Mutations in a minibinder against a bacterial sucrose phosphatase-like domain

The starting design was a helical minibinder of 64 residues, whose first and third helices lay against a helix and adjoining loop of a bacterial sucrose phosphatase-like domain-containing protein.

Target sequence: MTTLALPSEAARKIRYLLTDVDDTITTGGKLLPETFQALHRLHGAGIQIVPVTGGCAGWCDQIARTWPVAAVIGENGAFHITKDAGNRLIYHRWQEEETQSANQGKILETAFEILAQCPSLQLAKDQSFRLADVAIDYNQDVSRAPQEEVDFALGAFRRAGINAKASSIHINAWIGDFNKAKAARKLLGDKFGLQEQAMHEMVLYAGDAPNDEPMFAFFPNSVGMANIRPHWNSLSHHPAFVTEAESGLGFVEMADALLTAQTEQEGGESIKNSIGKPAKRAGNSVS

Starting design: MKLDKRSERLLEVLEQIARYFGYKDSDELLRSVIEDLSNSSDPEENYKLIREKIREFIRDYHSR

The predicted pose of the binder on its target:
């Protein structure tokens, strides 16, 4: 079974790019020069870029200041950052600041109990830069923890009524009814005035991991970086196509295809360009 | 003084939490815990003491 490429007509309507950061823009924790240039090329073409990340507020602050982006959604939707006319950062929290602080304290109490019982786990070193969530490091600044400790931590959070998901390096835990998709929809409505149909037509989502699944479910125009393929069979909702290159180079491939589709003009609708290679039915995710 | 493995782990977790809360607060908390441990040799009481002090610190810091 083959997957369909994003048609040129759909590509020409895209004015907004929402994108995961880790292993979608970054490559092994690094921002490649080619990928940063692709961000600037998209921006120069008038695409409004909004990174959507589980990363801490400190990381989101630097992205908002130094990347050519319109806004940043951080800590899985706990807040987003915009800039005012004077380039000053404005934080927009999903919950009132006092509520988020109190919730973070509750999560930290549970995280303390988990850490006490799980010697391979560690509080993430970036915790002091987080506004709302708590991150437990199992594979960034520690050797990969045994899966049984990761599973114990996830279960302990859930028993305490705390949302928790594992990325490739952290267990992120939060309290509240927000997620990436809800925060993205709210931002698109509030900042850009988009209603749902415009979101479906004008927004492209880029991601690489199972935690992007709610975004794939909501945004029909979507691209997965090639490193999503090992996760394919665990997803209930898939991106519309998948790049050949992984991570940040996949991001470059996507940007090239999108910009080419938007600049080509030929008699009639003869543009055959697609964003990335037509995604094969990526059920080739054995493992 | 000698601590059982559970208490040693809690002190390691205290150091992690201390980095989150800033240096000055963590030094005073750690010193207070060590002083209390100097007055006890019961491993179970030491474990409970360390645990309670850490929990109280988290709550007090986030209560406002």
């Amino acid at each position: 079974m083959t997957t369909l490429a994003l048609p040129s007509e759909a590509a020409r309507k895209i004015r907004y790019l929402l994108t995961d950061v880790d292993d979608t823009i970054t490559t092994g924790g690094k921002l490649l020069p080619e990928t940063f240039q692709a961000l600037h090329r998209l921006h120069g073409a008038g695409i409004q870029i909004v990174p959507v990340t589980g990363g801490c507020a400190g990381w989101c602050d630097q992205i908002a200041r130094t990347w050519p982006v319109a806004a940043v959604i951080g800590e899985n939707g706990a807040f987003h950052i915009t800039k005012d006319a004077g380039n000053r950062l404005i934080y927009h929290r999903w919950q009132e600041e006092e509520t988020q602080s109190a919730n973070q304290g509750k999560i930290l109490e549970t995280a303390f109990e988990i850490l006490a019982q799980c010697p391979s786990l560690q509080l993430a070193k970036d915790q002091s830069f987080r506004l709302a969530d708590v991150a437990i490091d199992y594979n960034q600044d520690v050797s990969r923890a045994p899966q049984e400790e990761v599973d114990f931590a996830l279960g302990a959070f859930r028993r305490a009524g705390i949302n928790a998901k594992a990325s490739s390096i952290h267990i992120n835990a939060w309290i509240g009814d927000f997620n990436k998709a809800k925060a993205a929809r709210k931002l698109l409505g509030d900042k850009f005035g988009l209603q749902e149909q415009a979101m479906h037509e004008m927004v492209l989502y880029a991601g690489d991991a199972p935690n992007d699944e709610p975004m794939f479910a909501f945004f029909p125009n979507s691209v997965g970086m090639a490193n999503i393929r090992p996760h394919w069979n665990s997803l209930s909702h898939h991106p519309a196509f998948v790049t050949e290159a992984e991570s940040g180079l996949g991001f470059v491939e996507m940007a090239d295809a999108l910009l080419t589709a938007q600049t080509e003009q030929e008699g009639g609708e003869s543009i055959k360009n697609s964003i990335g290679k037509p995604a094969k039915r990526a059920g080739n995710s054995v493992s | 003084m000698k601590l059982d493995k559970r208490s040693e782990r809690l002190l390691e977790v205290l150091e992690q939490i201390a980095r989150y809360f800033g240096y000055k607060d963590s030094d005073e908390l750690l010193r207070s815990v060590i002083e209390d441990l100097s007055n006890s040799s019961d491993p179970e009481e030491n474990y409970k003491l360390i645990r309670e002090k850490i929990r109280e610190f988290i709550r007090d810091y986030h209560s406002r």

Binder L10, V13, I17, R51 and I54 gathered around target F112. On one side, binder R9 hydrogen-bonded to the target backbone at L115, C118 and L121. On the other, binder Y20, I58 and H62 covered the stretch from target Q104 to E109. All structures were computed, and every statement about binding rests on a prediction, not a measurement. Each candidate was made from the working design, the best so far, and compared with it. Mutations always refer to the binder.

The first candidate carried R59→P in helix 3, where the arginine had rested against target E109. Predicted binding was reduced, and the mutation was dropped. The model could not place this binder with confidence. Proline lacks the backbone NH needed for helical hydrogen bonding, so it probably disturbed the helix besides removing a positive charge near the glutamate.

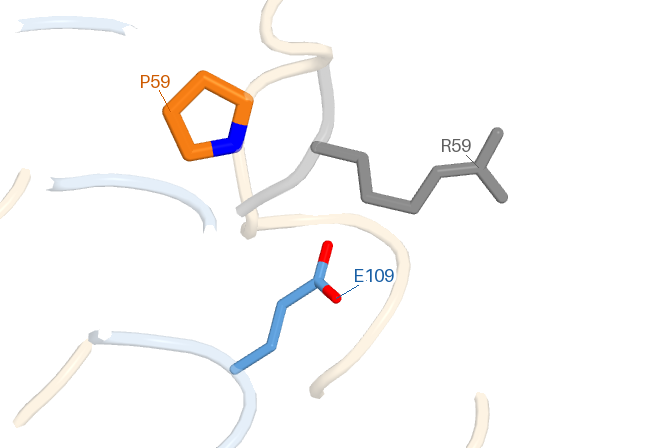
R59→P near target E109, with the old side chain in gray, the new one in orange and the target in blue. Throughout, dashed lines are the polar contacts of just the one model drawn; the text follows the consensus of the predictions, so the two can differ.

R9→E replaced the helix 1 arginine that bonded to the target backbone and lay against target A116 and P119. By the model, this candidate was less likely to bind, and R9 stayed. No reliable pose emerged. Arginine can donate hydrogen bonds to backbone carbonyls, whereas a shorter, negative glutamate would probably be repelled by them.

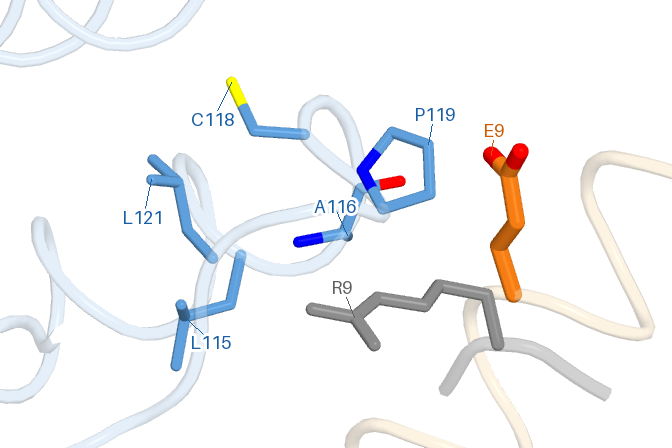
R9→E with target L115, A116, C118, P119 and L121.

I17→E put an acid in helix 1 in place of an isoleucine touching target F112. The modelled interface improved, and this became the working design. E17 reached target L123 as well as F112, and the binder shifted. Binder L10 gained target E113, V13 gained A116, and Y20 gained K125, while R9 lost target P119 and its bonds to L115 and C118. A charge is an unexpected fit beside hydrophobic residues, so the benefit may have come from the altered pose.

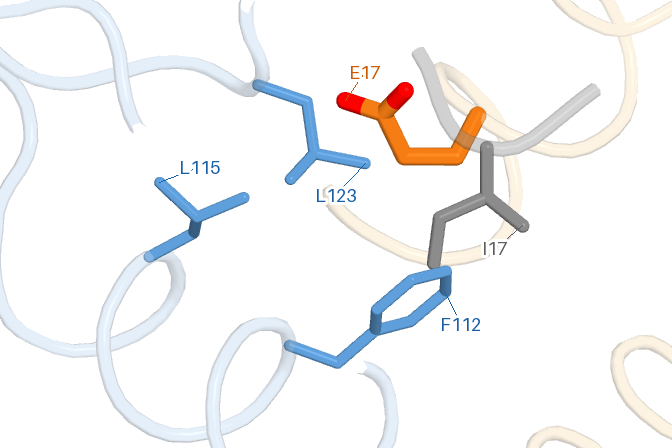
I17→E with target F112, L115 and L123.

L10→A shortened a helix 1 leucine that lay across target F112, E113 and A116. Predicted binding fell, so the leucine was retained. Alanine only grazed target A116, and binder V13 lost its contact there, although R9 recovered its bond to target L115. A methyl group was presumably too small to cover this surface.

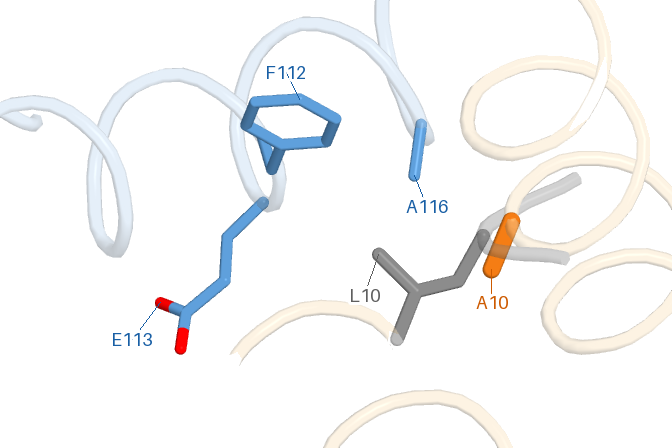
L10→A with target F112, E113 and A116.

E17→Q exchanged the glutamate against target F112 and L123 for its neutral amide. The modelled interface deteriorated, and E17 was kept. Glutamine touched the same residues, so the contacts did not explain the difference. The charge may have mattered in this pose.

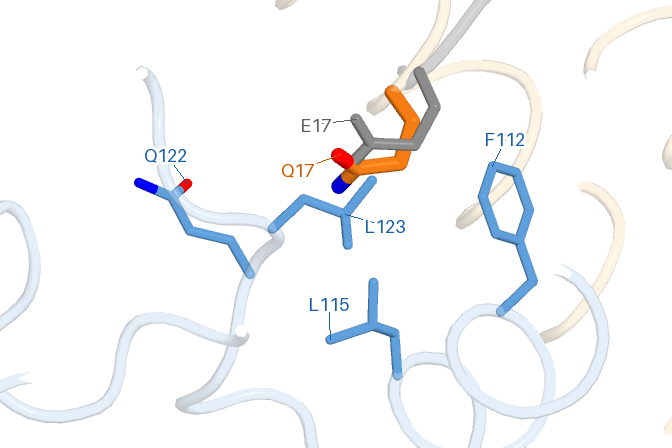
E17→Q with target F112, L115, Q122 and L123.

Q16→Y introduced a ring in helix 1, where the glutamine now only brushed target Q122. Predicted binding was unchanged, as was the working design. Tyrosine made glancing contact with target Q122 and K125, apparently too little for its extra surface to help.

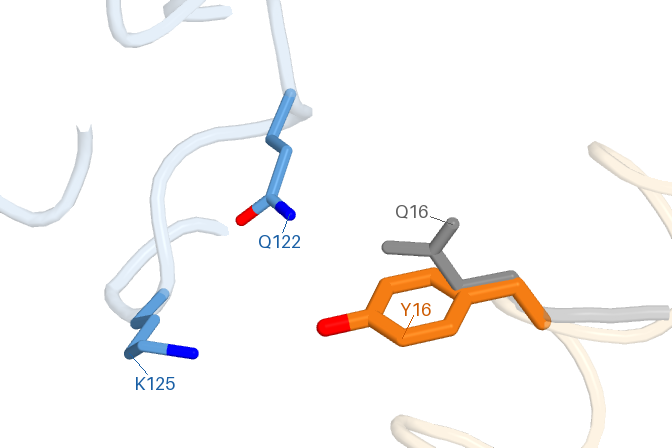
Q16→Y with target Q122 and K125.

R51→L removed the helix 3 arginine that formed a salt bridge with target E113. The candidate was about as likely to bind, by the model, and was not adopted. Leucine rested against E113, and binder Y47 gained a hydrogen bond to that glutamate. Either these contacts compensated or the salt bridge had contributed little.

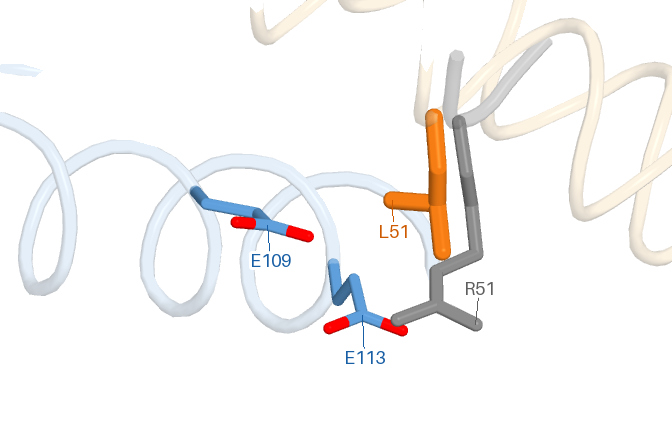
R51→L with target E109 and E113.

E17→D kept the charge but shortened the side chain touching target F112 and L123. Predicted binding was greatly reduced, and the working design stood. The model found no convincing placement. Aspartate has less reach, holds its charge nearer the backbone and is less favorable in helices. Together with the glutamine result, this suggested that neither charge nor length alone could stand in for glutamate.

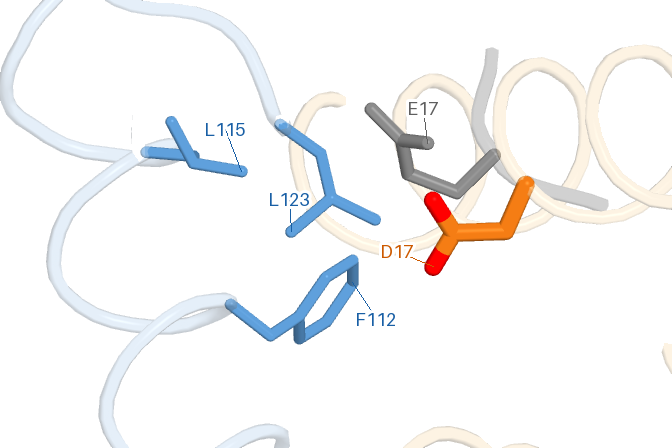
E17→D with target F112, L115 and L123.

The next candidate combined R9→K, L10→D and L14→P in helix 1 with Y47→L in helix 3. R9 had touched target A116, L10 had covered F112, E113 and A116, L14 had skimmed F112, and Y47 had met E113. The modelled interface deteriorated sharply, and all four were discarded. The binder had no dependable pose. A mid-helix proline and an acid facing target F112 and E113 were both plausible causes, but the effects could not be separated.

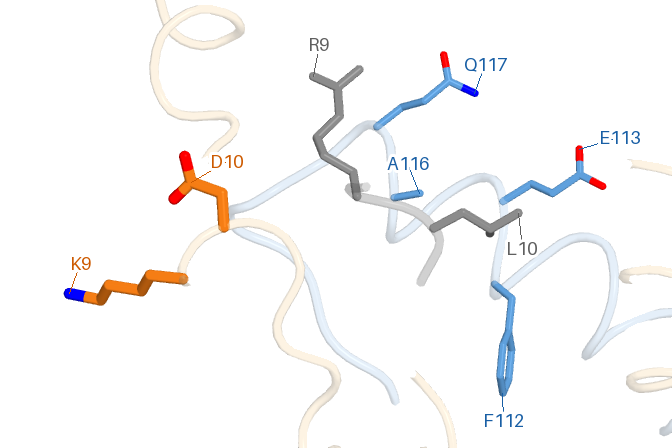
L10→D and R9→K laid onto the earlier design's pose, with target F112, E113, A116 and Q117.

F21→Y added a hydroxyl to the helix 1 ring that contacted target L123, Q127 and S128. Predicted binding stayed about level, and F21 remained. Tyrosine kept only target S128, and binder Y20 lost target K125. These peripheral contacts seemed to carry little weight.

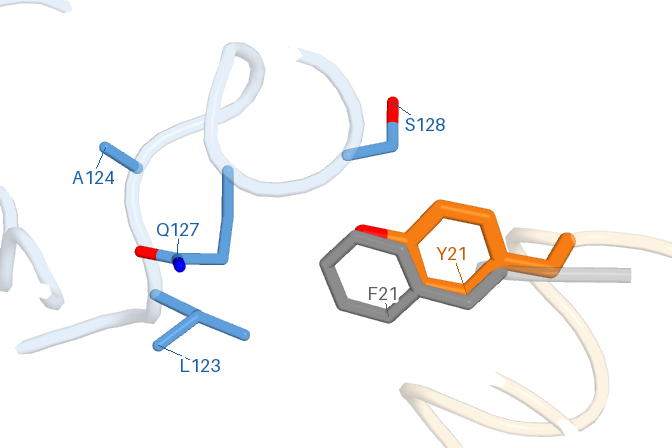
F21→Y with target L123, A124, Q127 and S128.

H62→Y changed a histidine late in helix 3 that lay against target Q104 and hydrogen-bonded to it. The model rated this candidate more likely to bind, making it the working design. Tyrosine settled against target L108, Q127 and S128, and binder I58 gained target F112, while Y20 lost target K125 and F21 lost L123. The larger ring may have covered this partly hydrophobic area better and helped seat helix 3.

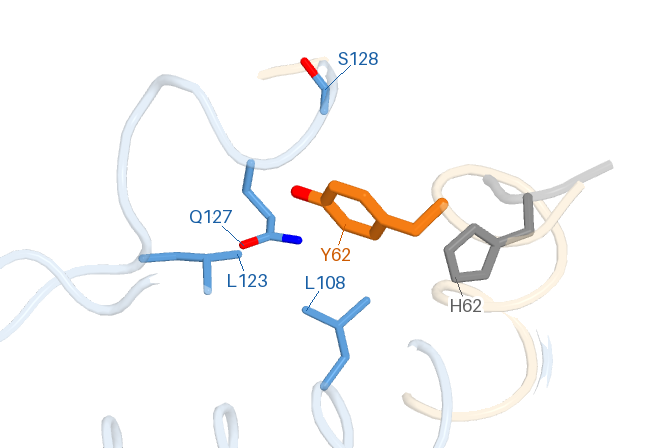
H62→Y with the old binder laid onto the new pose, showing target L108, L123, Q127 and S128.

L10→A was then tested with Y62 present, the leucine still spanning target F112, E113 and A116. Predicted binding dropped steeply, and L10 was again retained. Alanine made only faint contact with target A116, although binder Y20 regained target K125. Losses in both backgrounds suggested a need for bulk beside target F112.

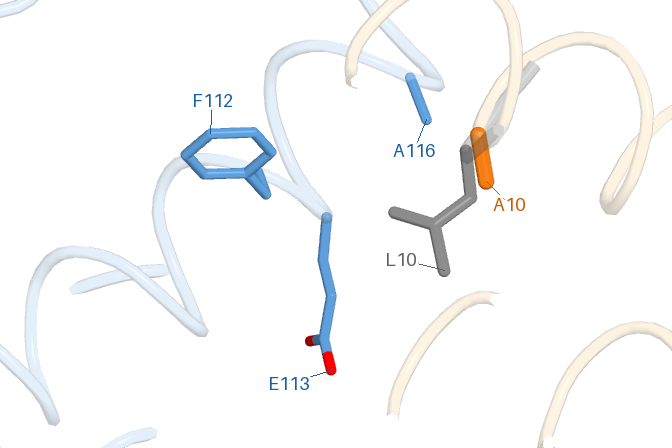
L10→A in the Y62 background, with target F112, E113 and A116.

Y62→K substituted a flexible, positive side chain for the ring on target L108, Q127 and S128. The modelled interface worsened, so Y62 stayed. Lysine turned toward target S101, Q104 and G105, hydrogen-bonding to S101 and Q104, and binder I58 lost target F112. As with histidine, polar bonds appeared to be worth less here than the packing that accompanied tyrosine.

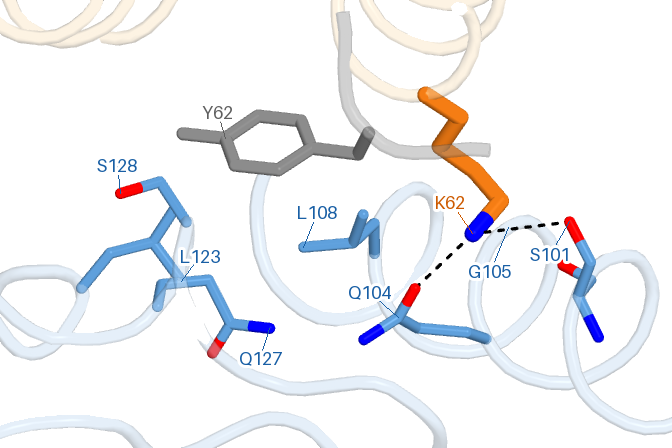
Y62→K with target S101, Q104, G105, L108, L123, Q127 and S128.

Another candidate combined E17→I and F21→M in helix 1, D25→N in the following loop and L37→A in helix 2. E17 had touched target F112 and L123, and F21 had touched S128, while D25 and L37 had no lasting target contact. Predicted binding was improved, and all four entered the working design. The pose shifted again, with I17 lightly touching target F112 and L123, M21 meeting L108, and N25 and A37 making no persistent contact. Binder R9 regained target P119 and its bonds to L115 and C118. Binder L10 lost target E113, V13 lost A116, and R55 lost E109. No single mutation could be credited, but glutamate at position 17 was evidently dispensable in this setting.

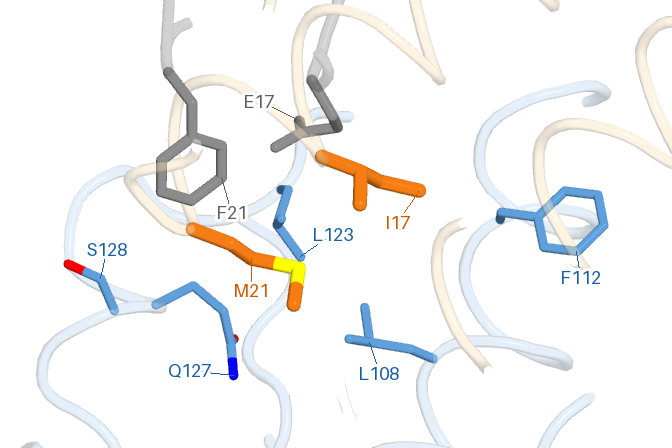
E17→I and F21→M with target L108, F112, L123, Q127 and S128.

E28→K reversed a charge in helix 2, at a position with no sustained target contact. It made no appreciable difference to predicted binding and was not carried forward. Lysine also stayed clear of the target, which probably accounted for the tolerance.

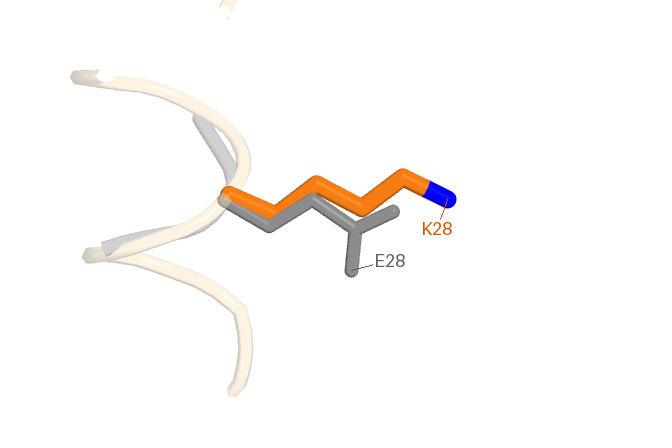
E28→K, with no target residue close enough to be drawn.

M21→L placed a branched side chain where methionine had touched target L108. The modelled interface improved, and the mutation was kept. Leucine contacted target Q127, binder I17 closed onto target F112, V13 regained A116, and Y20 hydrogen-bonded to Q122. Binder R9 gave up target P119 and its bonds to C118 and L121. The less flexible leucine may have seated helix 1 more snugly on the hydrophobic surface.

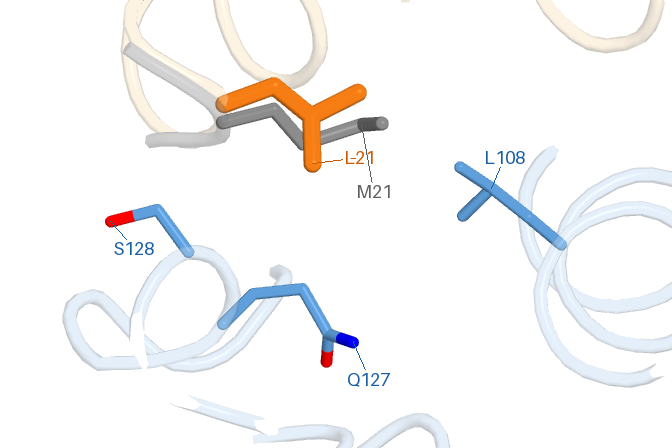
M21→L with target L108, Q127 and S128.

This candidate was the best overall, with a confidently modelled interface and far better predicted binding than the start. Its net mutations were F21→L, D25→N, L37→A and H62→Y, position 17 having returned to isoleucine.

Final design: MKLDKRSERLLEVLEQIARYLGYKNSDELLRSVIEDASNSSDPEENYKLIREKIREFIRDYYSR

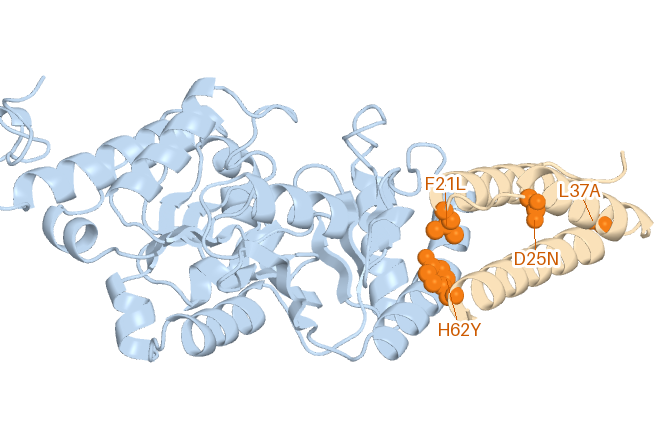
The final complex, with the target in pale blue, the binder in pale orange and side chains differing from the start as orange spheres.

For this target, the predictions favor hydrophobic side chains from two intact helices around target F112 and the nearby L108, L115 and L123. In the final design, binder L10, V13, I17, I54 and I58 supplied that cover, and L10 was the one shown to need more bulk than alanine. Position 17 depended on context: glutamate beat isoleucine, glutamine and aspartate early on, yet isoleucine served in the best design. At the margins, the predictions favor leucine over methionine at position 21 and tyrosine over histidine or lysine at position 62. Y62 ended up against target S101, Q104 and G105, so its benefit could not be tied to one set of partners.

Around this core, the predictions favor arginine over glutamate at binder position 9, facing the target backbone at L115. Binder Q16 and Y20 bonded to the target loop at L123 and Q122, respectively. Binder R51 and R55 paired with target E113, and R59 with E109, although R51 had proved replaceable by leucine. Positions 16 and 28 also tolerated the mutations tried. The changes to avoid, by the model, are proline within the contacting helices, an acid at position 9, a very small side chain at position 10 and aspartate at position 17.